# Editing a nanobody against an Ignavibacteria nucleotidyltransferase

How do you grip a surface where greasy side chains sit among acids and lysines? Covering the hydrophobic groups pays, but stripping water from nearby charges costs energy unless they find new partners. That was the problem at this site on a nucleotidyltransferase family protein from an Ignavibacteria bacterium.

Target sequence: MTEELDTLRRVVGKLEEGGFNYMLTGSMAMGFYSIPRMTRHSDIVIVLSDKDIGKFVRLFEEDFFVDEYMVRESWNSKLMFNIFDKKSLFKIDFIIMQNENYEVLKFERKRRFTFEGFEINVISIEDLIVSKLFWARNSESQSS

Starting nanobody (VHH): EVQLVESGGGLVQAGGSLRLSCVASGITISGLLMAWYRQPPGNERDWVATIGRTKTQYADSVKGRFTVSRDNAKNTLYLQMNSLEPEDTATYYCWDFYNDIWGQGTLVTVSS

Computed backbone of the complex, before any changes:
């Protein structure tokens, strides 16, 4: 198991222990669909309410660098925040799920994988492809 | 530009004490999450201590012997190391979580 996967396994374990709804997305998620990617971080979409920020921080603060102030600021501005594994320094970017129809549908379509002794929720391949197509369209529209 | 510069390392006998300093420039460190790491010769880098807005945390191997603190007026992070053991021999680095920036390190050698 790579250092990155070990970090991800521990993050997922804590999220499930705390009862958080989440899904892996981005380049790391592509690897679960046998699309090789080199990545220095993982992207996780999380359902996070204001009342649960303290619980989130307590779950992670022993093993991870997490800044409660940054989490609260990111929650208020509907942005992302990161944490770092103290052991590996591998970065996890948390994207706070927005309460919008398509965002909810993506969570309903998430897939459960069993991989190297742990289970993980991952964005569906369909929604991952849609994300890549939007990115490609934005890059094309910038060339004129 | 954000820079971190460690100092205060040196040779010390087991049981002795040293205080390391990490002077920051280009950023105000008050209230920021910062850490000390160490890298023993030929080994991986290990977490030592964290100082945040309201809390400090320590690796089990250094609890009760090391104290992290900061002086906001000097924009400086400290690591007070007491009861040093040969196993504490390492290059010590400070780390700024916010900017993901490291200092250049300061060598601590603890002789038996």
């Amino acid at each position: 198991m790579t250092e990155e996967l070990d970090t991800l396994r521990r993050v997922v374990g804590k999220l499930e222990e705390g009862g958080f709804n989440y899904m892996l997305t981005g380049s790391m998620a592509m690897g679960f669909y046998s699309i090789p990617r080199m990545t220095r971080h993982s992207d996780i979409v999380i359902v996070l309410s204001d009342k649960d920020i303290g619980k989130f921080v307590r779950l992670f603060e022993e093993d991870f660098f997490v800044d409660e102030y940054m989490v609260r600021e990111s929650w208020n501005s509907k942005l992302m925040f990161n944490i770092f594994d103290k052991k590996s320094l591998f970065k996890i970017d948390f994207i706070i799920m927005q309460n919008e129809n398509y965002e909810v549908l993506k969570f309903e379509r998430k897939r459960r994988f069993t991989f190297e002794g742990f289970e993980i929720n991952v964005i569906s391949i369909e929604d991952l492809i849609v994300s890549k197509l939007f990115w490609a369209r934005n890059s094309e529209s910038q060339s004129s | 530009e954000v820079q971190l510069v460690e100092s205060g390392g040196g040779l010390v006998q087991a049981g002795g004490s040293l205080r390391l300093s990490c002077v920051a420039s280009g950023i105000t460190i008050s209230g920021l999450l910062m850490a000390w790491y160490r890298q023993p010769p030929g080994n991986e880098r290990d977490w030592v201590a964290t100082i945040g807005r309201t809390k400090t945390q320590y690796a089990d191997s250094v609890k009760g012997r090391f104290t992290v603190s900061r002086d906001n007026a000097k924009n400086t992070l400290y690591l007070q190391m007491n009861s040093l053991e040969p196993e504490d021999t390492a290059t010590y680095y400070c780390w700024d979580f916010y900017n993901d920036i490291w200092g250049q390190g300061t060598l601590v050698t603890v002789s038996s």

All structures were predicted, and every change in binding came from a computational assessment of them, with nothing measured. Numbering runs sequentially along each chain and follows no antibody scheme. A script chose the edits, always applying them to the best nanobody so far, the current lead.

## Trial 1: T50A

T50 sat in CDR2, with unknown contacts because the starting design could not be placed reliably on the target. The T50A variant was predicted to bind better and became the current lead. A50 rested against target F65, so threonine's branched side chain may have been awkward beside that ring.

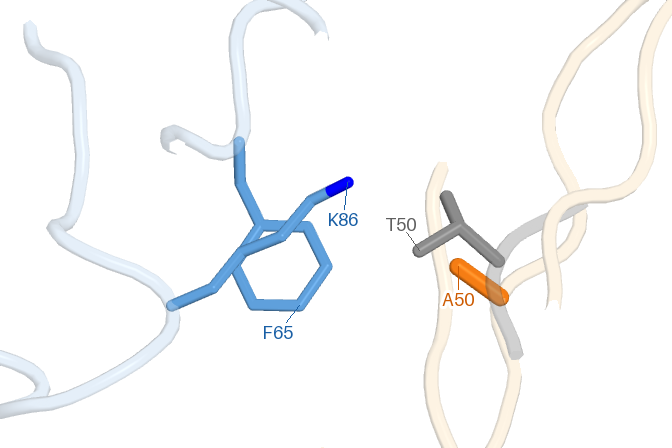
T50A near target F65 and K86, with the old side chain gray, the new one orange and target residues blue. Throughout, dashed lines are the polar contacts of just the one model drawn; the text counts only contacts that most of the models share.

## Trial 2: L33F/A50S

L33 in CDR1 and A50 both touched target F65. Honestly, the modelled mutant looked like a big step backward. No dependable binding mode emerged. Either the bulky phenylalanine or serine's hydroxyl could have disturbed the packing around F65.

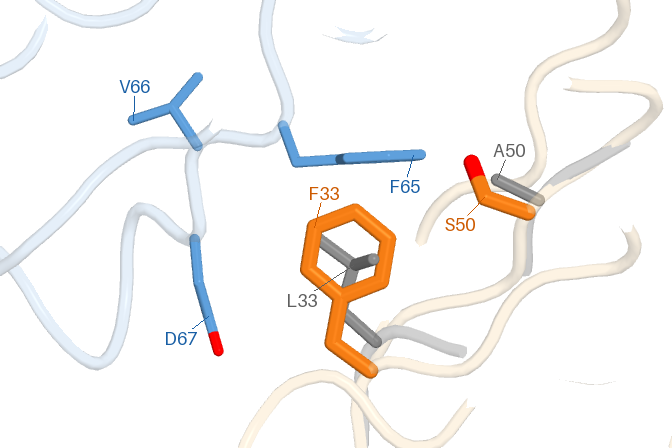
L33F/A50S beside target F65, V66 and D67.

## Trial 3: L33R/A35P

These edits replaced two CDR1 residues lying against target F65. According to the prediction, they made the binder far worse at holding the target. Its placement became uncertain. Arginine may have brought an unwelcome charge, while proline could have distorted the backbone.

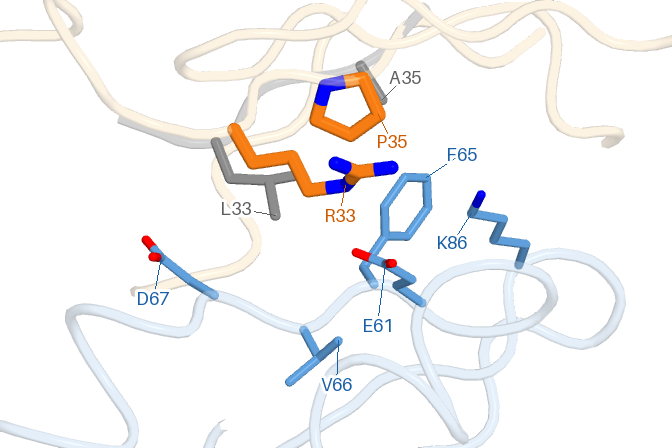
L33R/A35P with target E61, F65, V66, D67 and K86.

## Trial 4: L33P

Here L33, a neighbour of target F65, changed alone. L33P made predicted binding much weaker, leaving no convincing complex. Proline lacks both leucine's reach and a backbone NH, so packing and local structure may both have suffered.

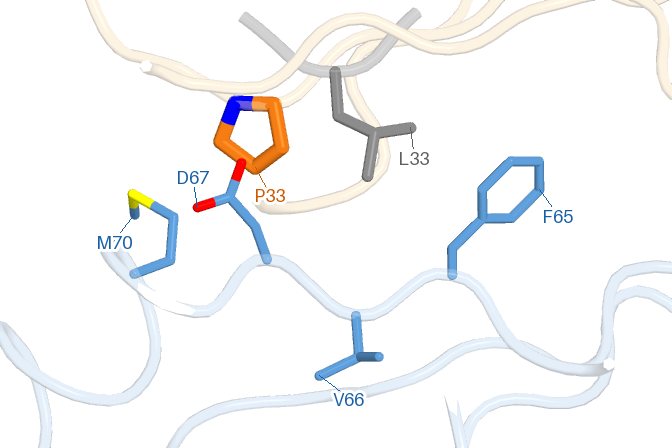
L33P near target F65, V66, D67 and M70.

## Trial 5: F97I/D100E

In CDR3, F97 contacted target F65, M70 and F84, while D100 leaned on F84. The F97I/D100E variant was expected to bind far worse. It had no trustworthy docked position. Losing a broad ring from that hydrophobic cluster was a plausible cause, though neither edit was isolated.

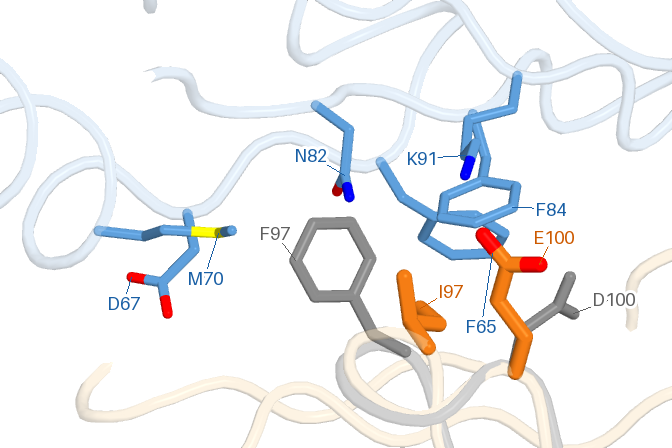
F97I/D100E laid onto the earlier design's pose, with target F65, M70, F84 and K91.

## Trial 6: L33M/R53M

L33 lay against target F65, and R53 in CDR2 only grazed target Y69. This mutant looked like a step backward in the model. M33 kept F65 and reached target D67, while M53 settled against Y69. Those added contacts did not explain the decline.

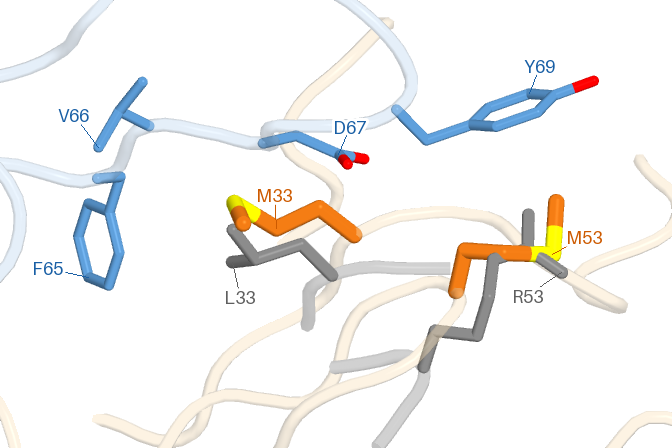
L33M/R53M with target F65, V66, D67 and Y69.

## Trial 7: A35V/D100E

A35 touched target F65, and D100 touched target F84. According to the prediction, A35V/D100E made the binder far better at holding the target, and both edits joined T50A in the current lead.

V35 stayed on F65, although binder W95 lost contact with that ring. E100 kept F84 and gained a salt bridge to target K91. Glutamate's extra methylene probably supplied the reach, and valine may have filled space better, but their shares could not be separated.

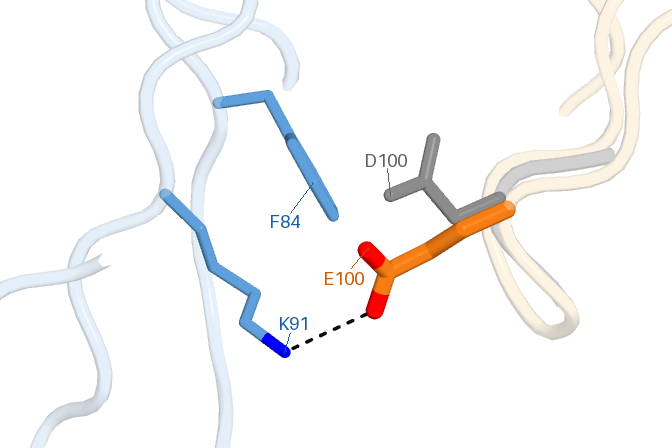
D100E beside target F84 and K91.

## Trial 8: Q57F

Q57 in CDR2 formed a hydrogen bond with target K86. Q57F made computed binding much weaker, and the nanobody no longer docked convincingly. A phenyl ring cannot replace glutamine's amide oxygen, so the lysine may have been left short of a polar partner.

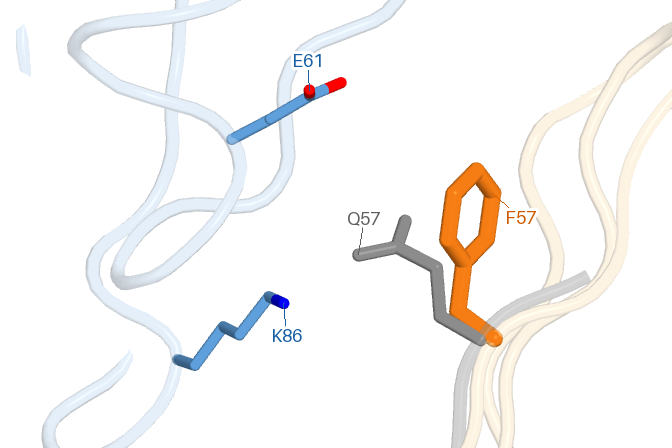
Q57F laid onto the earlier design's pose, near target E61 and K86.

## Trial 9: A50V/R53I

In the current lead, A50 met target F65 and R53 rested on target Y69. The A50V/R53I variant was predicted to bind far worse, with no reliable geometry to inspect. Valine branches next to the backbone like the original threonine and may have fitted poorly for the same reason, though R53I could also have contributed.

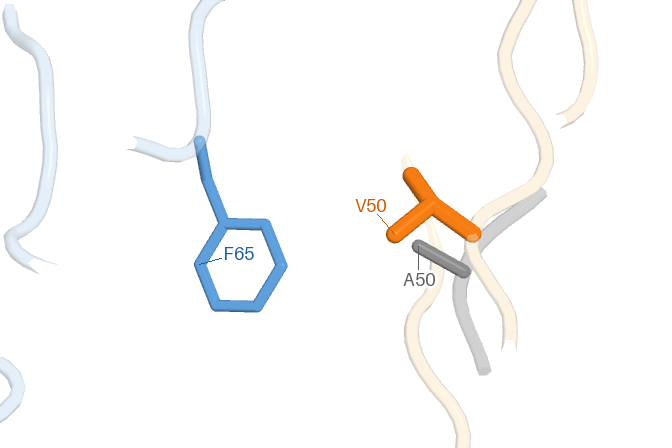
A50V next to target F65.

## Trial 10: L33I/V35A

L33 and V35 both pressed on target F65. Honestly, the prediction for this mutant looked like a large step backward.

The nanobody shifted, with I33 touching target F65, M70 and F84, and A35 just brushing F84. Binder R53 gained a salt bridge to target E73, while binder T54 and Q57 met target Y69 and F65, respectively. However, framework Y37 and W47 left F65, and Q57 lost its hydrogen bond to target K86. The new contacts apparently could not replace the old arrangement.

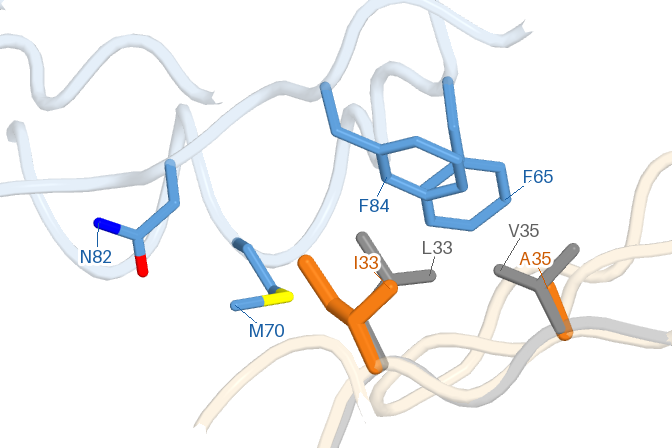
L33I/V35A with the old binder laid onto the new pose, showing target F65, M70, N82 and F84.

## Trial 11: A50D/Q57F

A50 sat against target F65, and Q57 hydrogen bonded to target K86. According to the prediction, A50D/Q57F made the binder better at holding the target, so both edits entered the current lead.

D50 kept F65 and formed a salt bridge with K86, while F57 lay along target E61 and E62. Binder L33, K55 and W95 also gained packing against target V66, E61 and F65, respectively. Since Q57F alone had fared badly, aspartate probably took over as the lysine's partner, freeing position 57 to cover the glutamates' carbon stems.

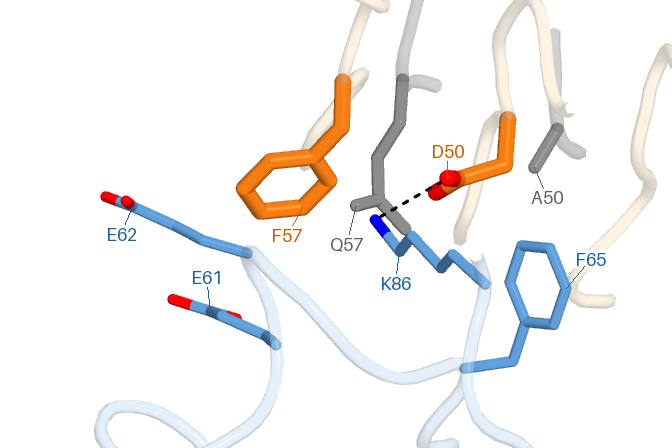
A50D/Q57F with target E61, E62, F65 and K86.

## Trial 12: V35F/W95F

V35 contacted target F65, and W95 in CDR3 spanned target F65, F84 and L89. V35F/W95F made predicted binding much weaker, and no credible complex formed. A ring at 35 may have crowded the interface, while the smaller ring at 95 may have left a gap.

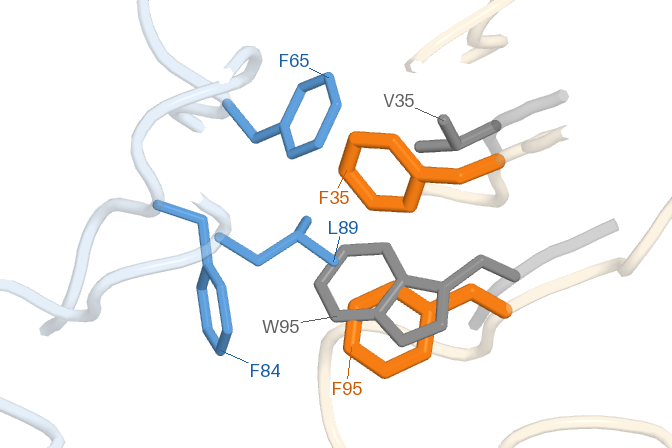
V35F/W95F near target F65, F84 and L89.

## Trial 13: F57Y/F97L

F57 covered target E61 and E62, while F97 touched target F65, M70 and F84. The variant bound far worse in the model. Y57 kept its packing and added a hydrogen bond to E61, but L97 retained only F84, and binder L33 lost target V66. Reduced hydrophobic coverage seemed the likelier cause, although the pairing left that unproven.

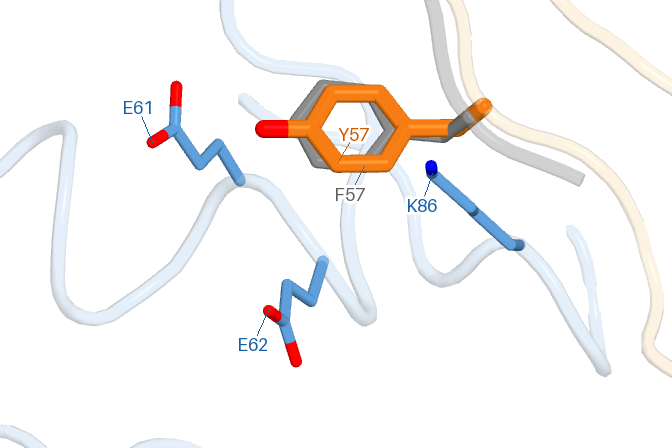
F57Y beside target E61, E62 and K86.

## Trial 14: L33R/F57M

L33 touched target F65 and V66, and F57 lay over target E61 and E62. The modelled mutant looked like a major step backward.

R33 hydrogen bonded to the V66 backbone and met target D67 but left F65, while M57 kept only E62. Binder F97 also lost target M70. The lost packing probably outweighed both the new bond and the relief of a like-charge encounter between binder E44 and target E3.

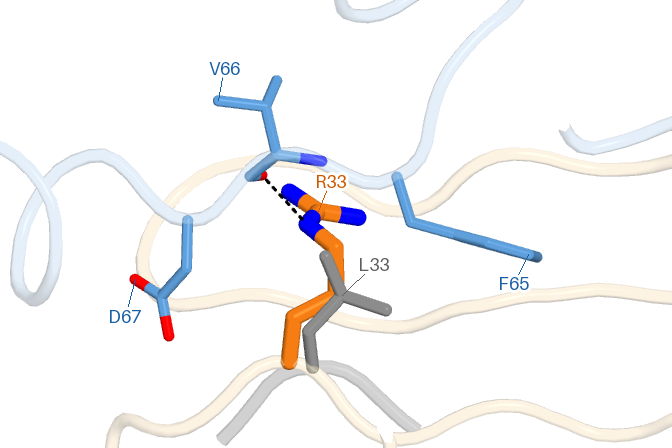
L33R near target F65, V66 and D67.

## Trial 15: F57K

This edit swapped the ring lying on target E61 and E62 for a positive charge. According to the prediction, F57K made the binder worse at holding the target. K57 touched only E61 and formed no salt bridge, while binder L33 and K55 lost their packing on target V66 and E61. A flat surface apparently served better here than an opposite charge.

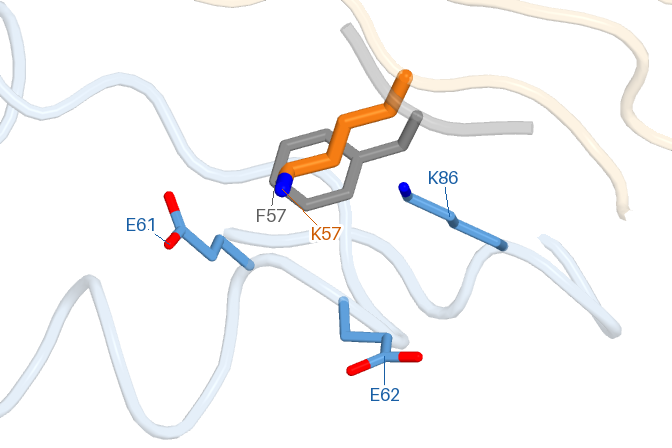
F57K with target E61, E62 and K86.

## Trial 16: F97Y

F97 nestled among target F65, M70 and F84. F97Y made essentially no difference to predicted binding, so the current lead kept phenylalanine. Y97 preserved those contacts, reached target D67 and hydrogen bonded to both the backbone and side chain of target N82. Those bonds may only have repaid the cost of removing water from the hydroxyl.

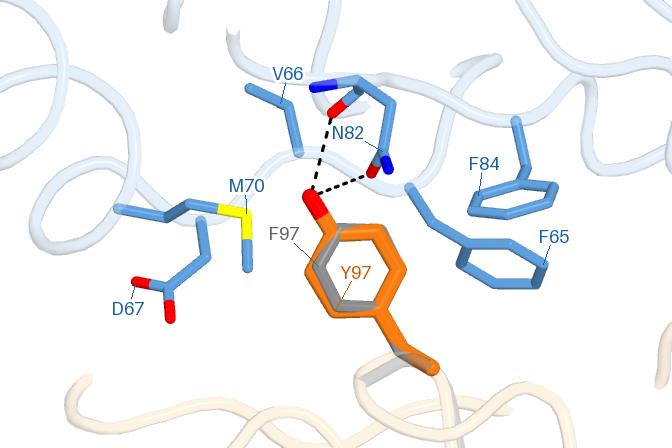
F97Y among target F65, D67, M70, N82 and F84.

## Trial 17: V35L/F57A

V35 rested on target F65, and F57 on target E61 and E62. The V35L/F57A variant was expected to bind far worse and could not be positioned with confidence. Leucine may have been too long beside F65, and alanine too short to cover the glutamates.

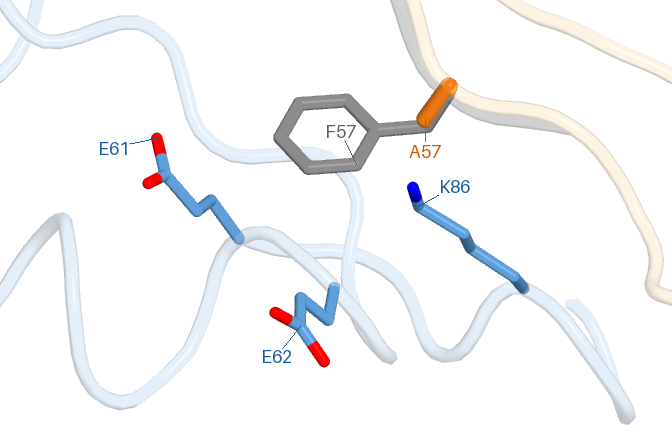
F57A laid onto the earlier design's pose, with target E61, E62 and K86.

## Trial 18: D50R/E100I

D50 and E100 formed salt bridges with target K86 and K91 while touching target F65 and F84, respectively. Honestly, this mutant looked like a big step backward in the prediction, with no clear binding mode. Both lysines lost their acidic partners, and R50 may have repelled K86 as well.

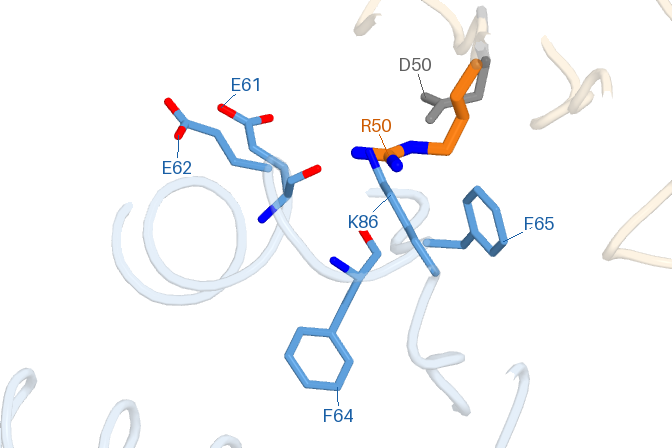
D50R laid onto the earlier design's pose, near target E61, E62, F64, F65 and K86.

## The final design and what this target wants

The best design came from trial 11 and carried A35V/T50D/Q57F/D100E relative to the start. It was predicted to bind far better than the starting nanobody, with a confidently modelled interface.

Final sequence: EVQLVESGGGLVQAGGSLRLSCVASGITISGLLMVWYRQPPGNERDWVADIGRTKTFYADSVKGRFTVSRDNAKNTLYLQMNSLEPEDTATYYCWDFYNEIWGQGTLVTVSS

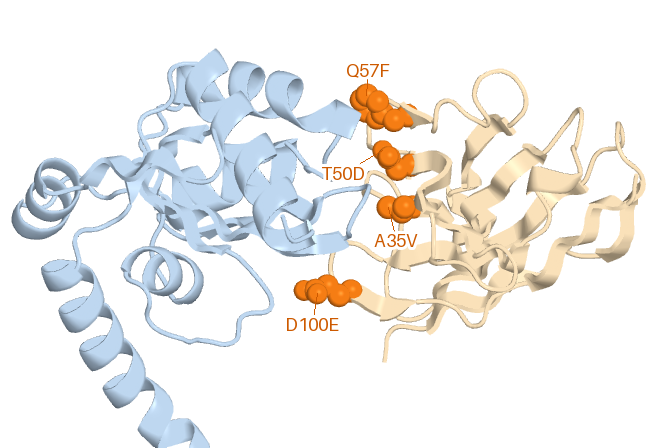
The final complex, with the target pale blue, the binder pale orange and side chains that differ from the start as orange spheres.

The predictions favored a snug hydrophobic cradle around target F65, extending over M70, F84 and L89. The binder built it from leucine at 33, compact valine at 35 and the aromatics Y37, W47, W95 and F97, with W102 covering L89. Tyrosine served about equally at 97.

Around that core, they favored aspartate at binder position 50 for target K86 and glutamate at 100 for target K91. Phenylalanine at 57 suited target E61 and E62, but only with D50 present. Binder K55 added a salt bridge to E61, and binder Y98 a hydrogen bond to target D67.

The predictions disfavored every variant that replaced binder L33, put proline or anything larger than valine at 35, removed the ring at 97 or stripped out the acids at 50 and 100, although most of that evidence came from paired edits. Overall, they favored keeping target F65 enclosed and both target lysines paired, and did not reward extra hydrogen bonds gained at the expense of that packing.